The surface covered here belongs to an acylphosphatase from Cryptosporidium: the exposed side of a helix, the loop that follows it, and neighbouring stretches of the chain. The binder is a nanobody of 113 residues. The structures are computer models, and every effect on binding described here comes from calculation, not from laboratory measurement.

Target sequence: MLRCEFEVFGKVQGVSFRKYTFLKANELDIFGWCKNTSSGTVIGELEGDEDSVLKMIDFLKKEGSPGSVINKCVVSNSQTVTEHVFDSFRIKM

Starting nanobody: QVQLQESGGGLVQPGGSLRLSCAASGTILGTSYSGWYRQAPGKERELVASIFPDGSTIYAESVEGRFTISRDNVKNTLYLQMNSLKPEDTAMYYCRDGRHKSWGQGTQVTVSS

Modelled complex:
């Protein structure tokens, strides 16, 4: 399994970006969370099968929600893990 | 523990309609995310429709205008009304609650002449 952190920059708040992120994560069996920041970005953590996490990162870099504009997605703190830390994918407030 | 049971699938001709149901126990559907996903043979599982606690809905582009997700909080049941069905809608359909982390057995929908 792979675990990593992300931050998405652009027009990503007020456009249902976290809801679409949540739905895509459930589609790919990704655990973790996402949250709006006071800086206008969306941050979170991803945990899952390596192929699924790579597909999730691609979604965050290229697609997002219909009303979103993605300027960049920064992925950090990638690590190979053997056990789940998360038990679901959550939208944090 | 949360339990979800899909039903209502079947064989239908193009242009026909089906209504899928998802009965829930161990949770109250209106207090978390609920949704429908589907997987066709040889394809990845994809979102079909979702409903959030605030009542907002999200649909896959391929089903918008044809499918309607709804929730009956009295019966604690999630529905998917599928109209104007196409052969491309043929798949195993799964419901999901925001508290569940595993997929159930699903209900098969087959749209064929």
């Amino acid at each position: 399994m792979l675990r990593c952190e992300f931050e998405v920059f652009g027009k990503v708040q007020g456009v249902s970006f976290r809801k679409y992120t949540f739905l895509k994560a459930n589609e790919l069996d990704i655990f973790g969370w996402c949250k709006n920041t006071s800086s206008g970005t969306v941050i979170g953590e991803l945990e899952g099968d390596e192929d699924s996490v790579l597909k999730m990162i691609d979604f965050l870099k290229k697609e997002g929600s219909p009303g979103s504009v993605i300027n960049k997605c920064v992925v950090s703190n990638s690590q190979t893990v053997t056990e789940h830390v998360f038990d679901s994918f959550r939208i944090k407030m | 523990q949360v339990q979800l049971q899909e039903s209502g699938g079947g064989l239908v001709q193009p242009g026909g309609s089906l209504r899928l149901s998802c009965a829930a126990s161990g949770t109250i559907l209106g207090t978390s995310y609920s949704g429908w996903y589907r997987q066709a043979p040889g394809k990845e599982r994809e979102l079909v429709a979702s409903i959030f606690p605030d009542g907002s809905t999200i649909y896959a582009e391929s089903v918008e205008g044809r499918f309607t997700i709804s929730r009956d909080n009295v019966k604690n049941t999630l529905y998917l009304q599928m109209n104007s069905l196409k052969p491309e809608d043929t798949a195993m359909y799964y419901c999901r609650d925001g508290r569940h982390k595993s997929w159930g057995q699903g209900t098969q929908v087959t749209v064929s002449s």

Residues are numbered consecutively along each chain, not by an antibody scheme. At the outset, the nanobody's CDR1 and CDR2 loops lie against target K19, Y20, F22 and L23. Its framework reaches target L23, N26, E27, D29 and K55, while CDR3 meets N26 and D29. Every substitution is in the nanobody, and each round is built on and compared with the best design so far.

Q: What does S32D do in CDR1?

A: Predicted affinity is essentially unchanged. S32 has no steady contact with the target, and the aspartate only grazes target R90. The charges are complementary, but so marginal an approach apparently adds little. The starting design stays in place.

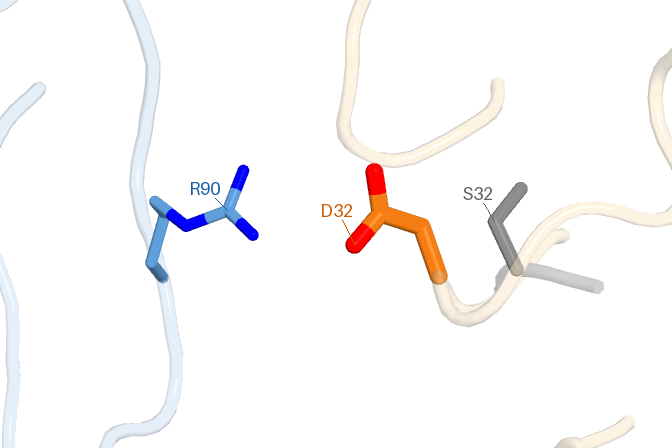
S32D near target R90, with the old side chain in gray, the new one in orange and target residues in blue. Dashes in these pictures mark polar contacts in a single prediction; the description keeps to bonds found in a majority of the models.

Q: How does D54I fare in CDR2?

A: Predicted affinity is far lower. D54 forms a salt bridge with target K19, whereas the isoleucine variant cannot be placed on the target with confidence. A hydrocarbon side chain offers nothing to the lysine's positive charge, which probably explains the loss. D54 stays.

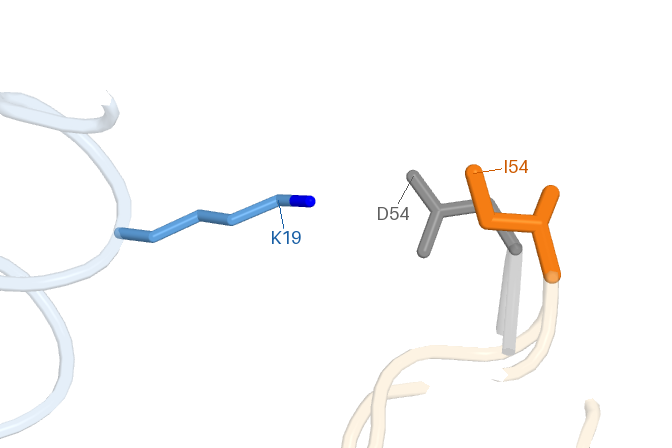
D54I laid onto the earlier pose, beside target K19.

Q: What follows from R96I in CDR3?

A: The modelled interface deteriorates sharply. R96 hydrogen bonds to the backbone of target N26 and pairs with target D29. Isoleucine can do neither, and no reliable binding pose emerges. This polar patch seems poorly suited to a short, nonpolar side chain, and the arginine is retained.

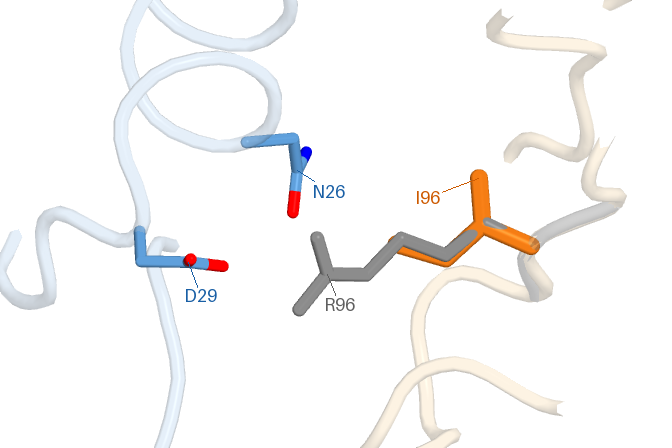
R96I superimposed on the earlier pose, with target N26 and D29.

Q: What is the effect of Y33T in CDR1?

A: It is expected to reduce affinity greatly. Y33 rests against F22 and L23, the hydrophobic side of the target helix. With threonine, the position of the nanobody becomes uncertain, plausibly because the smaller side chain cannot cover what the ring covers. Y33 remains.

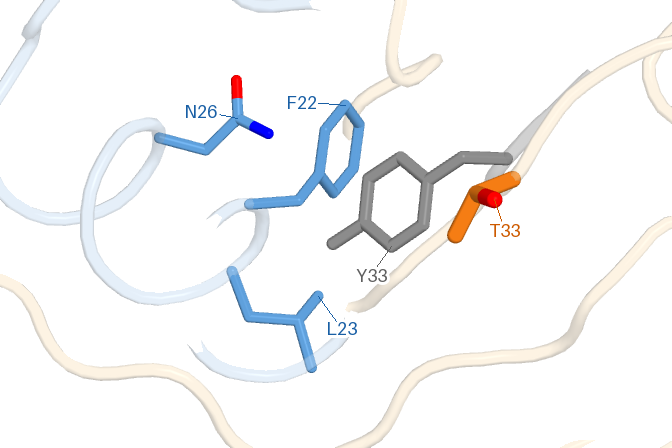
Y33T laid onto the earlier pose, near target F22, L23 and N26.

Q: What happens with S32D+K101S, in CDR1 and CDR3?

A: The modelled interface improves. K101 only brushes target F31 and D87, and neither new residue makes a steady contact in this model. Elsewhere, framework Y37 trades its hydrogen bond to the backbone of target L23 for one to N26, and nanobody S50 loses touch with L23.

Since S32D alone makes no clear difference, the gain presumably involves K101S, either by itself or in combination. The local contacts do not show why. Both substitutions are carried forward.

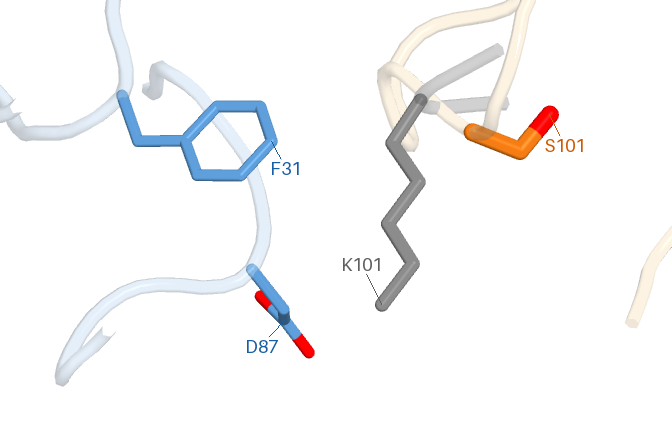
K101S with target F31 and D87.

Q: How does the design respond to F52L+S56K in CDR2?

A: Predicted affinity drops steeply. F52 lies against target K19, F22 and L23, and S56 hydrogen bonds to K19; the variant has no dependable pose. Leucine gives up the broad aromatic face, and lysine brings a positive charge close to another. Either could be responsible, and neither is adopted.

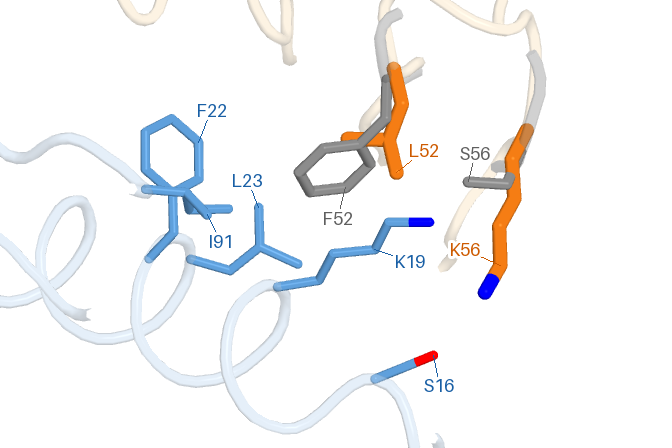
F52L+S56K placed on the earlier pose, with target S16, K19, F22, L23 and I91.

Q: What comes of R99D+H100Y in CDR3?

A: The pair is expected to reduce affinity substantially. R99 lightly touches target D87, S88 and R90. H100 sits against target F22, N26 and S88 and hydrogen bonds to N26. After a charge reversal and a ring enlargement side by side, the model finds no convincing arrangement. This round cannot separate their effects, and both are dropped.

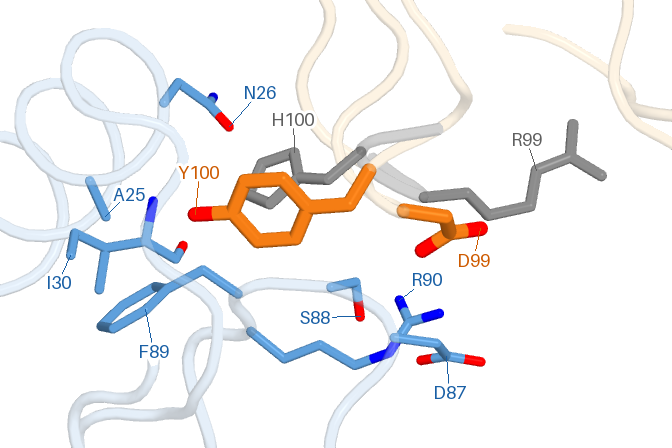
R99D+H100Y laid onto the earlier pose, with target A25, N26, I30, D87, S88, F89 and R90.

Q: What does S56T do in CDR2?

A: It is expected to enhance affinity. Serine hydrogen bonds to target K19, while threonine packs against that residue instead. Nanobody R96 also gains a hydrogen bond and packing with target N26. Lysine has a long hydrocarbon stem beneath its charged tip, and threonine's extra methyl group may suit it. T56 joins the best design so far.

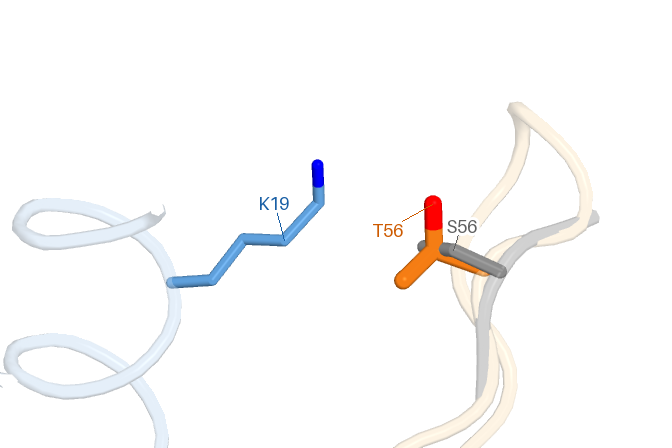
S56T beside target K19.

Q: What is the result of F52Y in CDR2?

A: Predicted affinity is much lower. Phenylalanine packs against target K19, F22 and L23, but with tyrosine the nanobody adopts a different pose. Y52 hydrogen bonds to the backbone of target L54 and lies against target L54, I57, D58 and K61. The added hydroxyl may be hard to accommodate at the original, largely nonpolar site. F52 is kept.

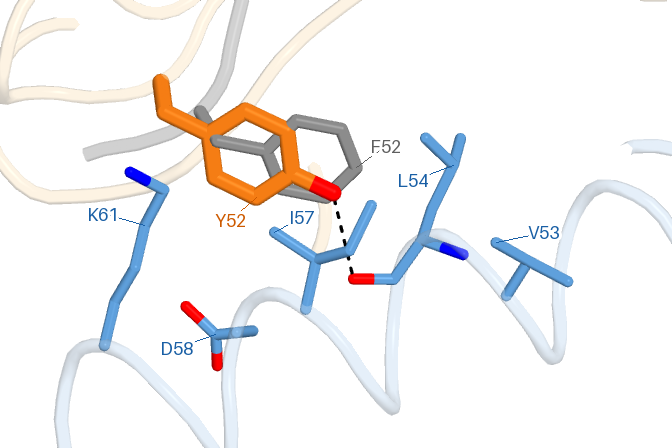
F52Y with the old binder laid onto the new pose, near target V53, L54, I57, D58 and K61.

Q: How does S34N fare in CDR1?

A: Predicted affinity is higher, although neither serine nor asparagine touches the target steadily. In CDR3, the backbone of G98 gains a hydrogen bond to target R90, while R96 stops packing against target N26. The effect is probably indirect, perhaps through the way the loops settle, but the contacts do not establish a mechanism.

N34 is carried forward. In the resulting design, nanobody D32 forms a salt bridge with target R90, and nanobody S101 rests on target F31.

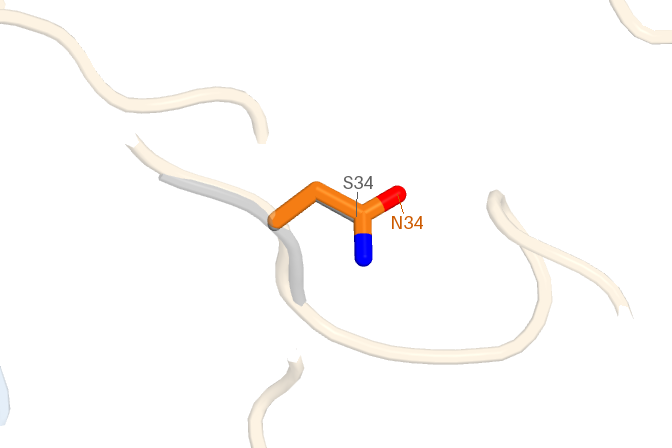
S34N, with no target residue close enough to be drawn.

Q: What happens with Y33I in CDR1?

A: The modelled interface deteriorates markedly. Tyrosine covers target F22 and L23, whereas isoleucine reaches only F22. Nanobody S50 picks up contact with L23, evidently without making up the difference. Taken with Y33T, this suggests that the position needs the size and reach of the ring, and that hydrophobicity alone is insufficient. Y33 stays.

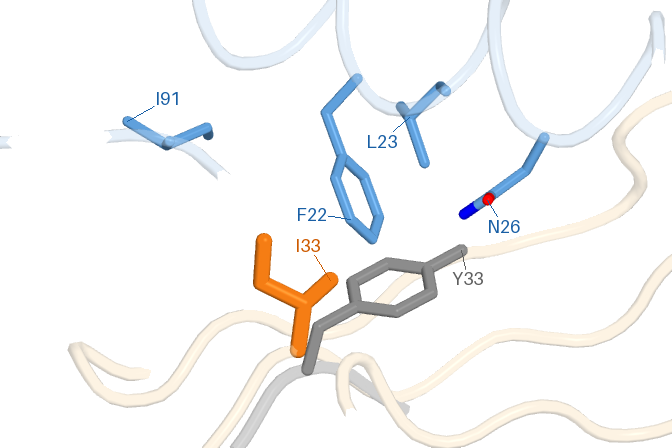
Y33I with target F22, L23, N26 and I91.

Q: What does G98N do in CDR3?

A: A large fall in affinity is predicted. The backbone hydrogen bond from G98 to target R90 disappears, and asparagine merely skims target S88. The salt bridge between nanobody D32 and R90 is lost too. Glycine permits backbone shapes that are costly for other residues, and the loop may need one to engage R90. The substitution is discarded.

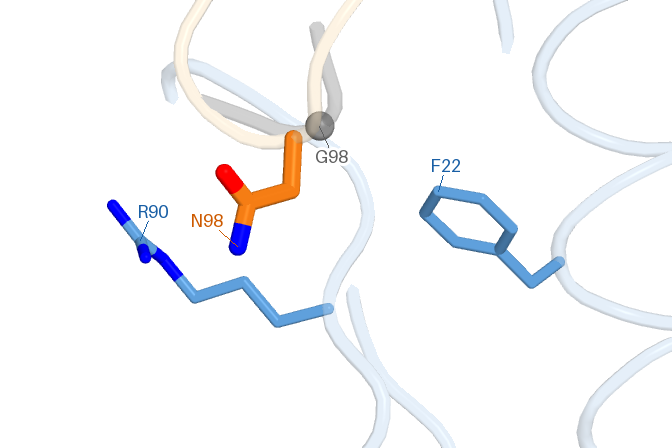
G98N near target F22 and R90.

Q: What follows from D54G+G98Q, in CDR2 and CDR3?

A: Predicted affinity is far lower. D54 pairs with target K19 and the G98 backbone bonds to target R90, but the variant yields no trustworthy pose. Removing the acid and adding a side chain at the glycine each echo an earlier loss, so both may contribute. Neither is kept.

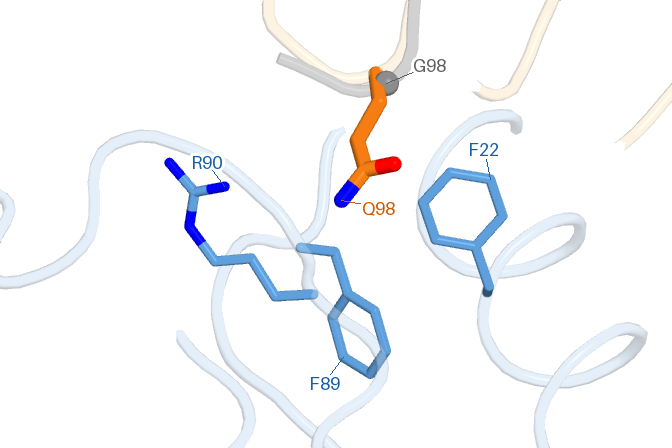
G98Q with target F22, F89 and R90.

Q: What is the effect of S101N in CDR3?

A: It is expected to reduce affinity considerably. Asparagine packs against target F31 just as serine does, so the local contact does not explain the result. Farther away, nanobody D32 and G98 both lose their links to target R90. The larger side chain may shift CDR3 enough to disturb them. S101 is retained.

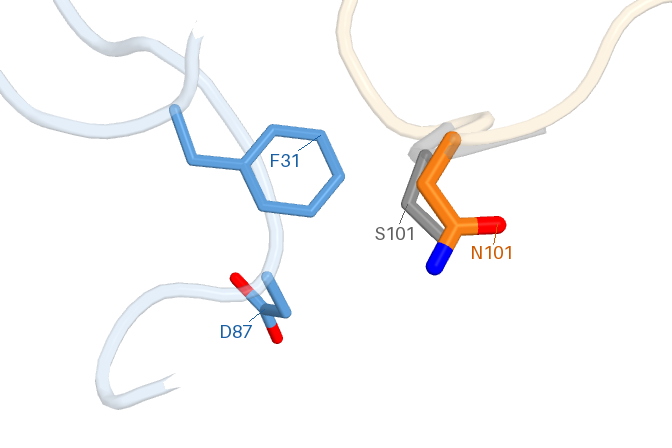
S101N beside target F31 and D87.

Q: How does D32R fare in CDR1?

A: The modelled interface deteriorates severely. D32 now has a salt bridge with target R90, and arginine would replace that attraction with like charges facing each other. The variant cannot be positioned reliably, which fits with repulsion, though the added bulk may also matter. D32 stays.

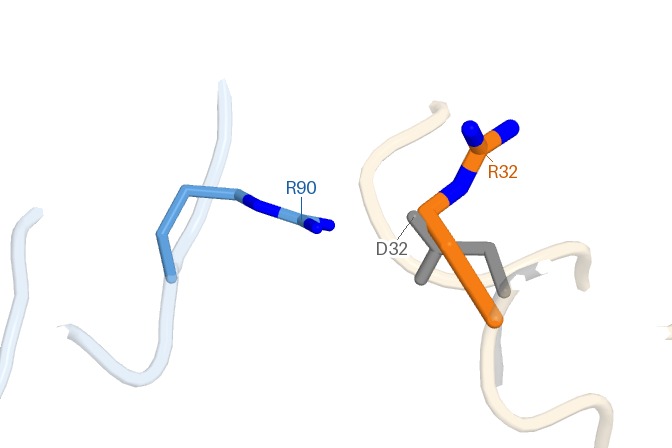
D32R laid onto the earlier pose, next to target R90.

Q: What does R99D do on its own in CDR3?

A: Predicted affinity falls a long way. R99 makes only glancing contact with target R90, yet the aspartate variant has no well-defined pose. Simple charge matching would favor an acid near R90, so this contact does not account for the outcome. R99D may have been enough to cause the loss with R99D+H100Y, leaving the effect of H100Y unknown. R99 remains.

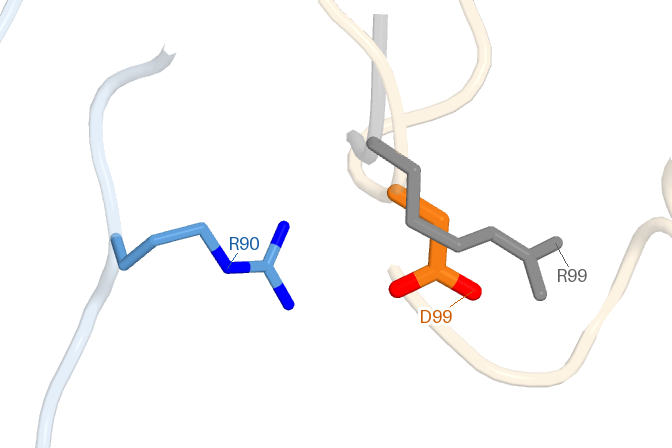
R99D superimposed on the earlier pose, near target R90.

Q: What comes of G98Y in CDR3?

A: Predicted affinity is much lower. Tyrosine packs against target F22, but the backbone hydrogen bond to target R90 is gone. Nanobody Y33 loses target L23, and Y37 switches its hydrogen bond from target N26 back to the L23 backbone. Nanobody S50 regains L23, and R96 recovers a salt bridge with target D29.

These new contacts apparently do not repay the disruption. As with asparagine and glutamine, a side chain here seems to interfere with the fit that glycine allows. G98 is kept.

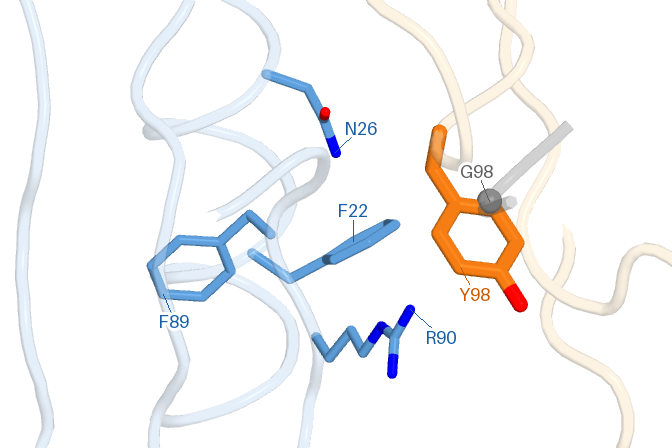
G98Y with target F22, N26, F89 and R90.

Q: What happens with T56W+I58V in CDR2?

A: The pair is expected to reduce affinity sharply. Tryptophan extends the packing at position 56 from target K19 to Y20 as well. However, I58 lies against target K19, Y20 and L23, while the shorter valine only grazes Y20 and L23. Nanobody Y37 also loses its hydrogen bond to target N26. Thinner packing at 58 or crowding at 56 could be the cause, and neither substitution is adopted.

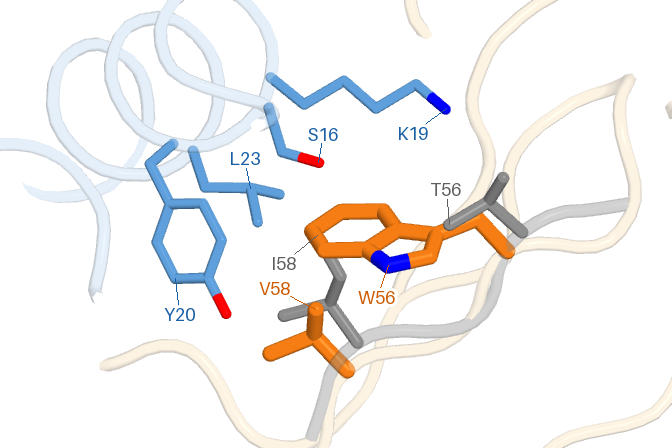
T56W+I58V with target S16, K19, Y20 and L23.

The best design overall carries S32D+S34N+S56T+K101S. Its predicted affinity is far higher than that of the starting nanobody, and its interface is modelled with confidence.

Final nanobody: QVQLQESGGGLVQPGGSLRLSCAASGTILGTDYNGWYRQAPGKERELVASIFPDGTTIYAESVEGRFTISRDNVKNTLYLQMNSLKPEDTAMYYCRDGRHSSWGQGTQVTVSS

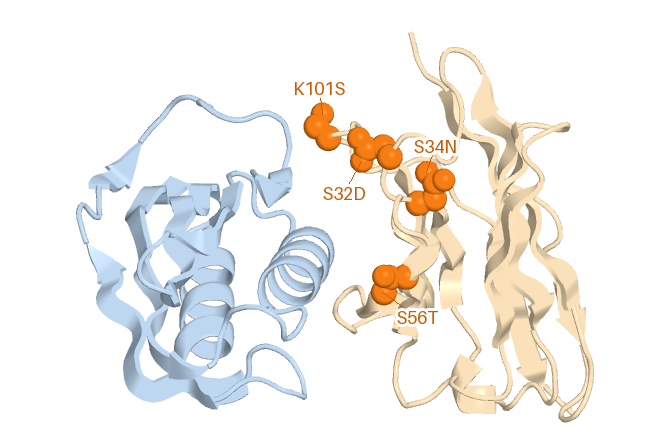
The whole final complex, with the target in pale blue, the binder in pale orange and the side chains that differ from the start as orange spheres.

For this target, the predictions favor broad hydrophobic coverage of the helix around F22 and L23. Nanobody Y33 and F52 supply aromatic rings, with I58 and framework L47 alongside. Smaller residues at 33 and an added hydroxyl at 52 are disfavored. Target K19 is best served by an acid at nanobody position 54 and the modest packing of threonine at 56.

At target R90, the models favor an acid at nanobody position 32 together with glycine at 98, whose backbone provides a hydrogen bond. A small serine suits position 101, against target F31. Asparagine at 34 and arginine at 99 are preferred to the alternatives tried, for reasons that direct contacts do not reveal. Arginine is also preferred to isoleucine at 96, although it is not among the main contacts of the final model.

The framework completes the modelled interface: nanobody Y37 meets target N26 and E27, E44 pairs with target K55, and R45 and W103 engage target D29. These positions are never varied, so their preferences remain untested. Overall, the predictions argue against removing the acids that face K19 and R90, shrinking the rings over the helix, or adding bulk at 98 or 101, even where a larger residue offers a new contact.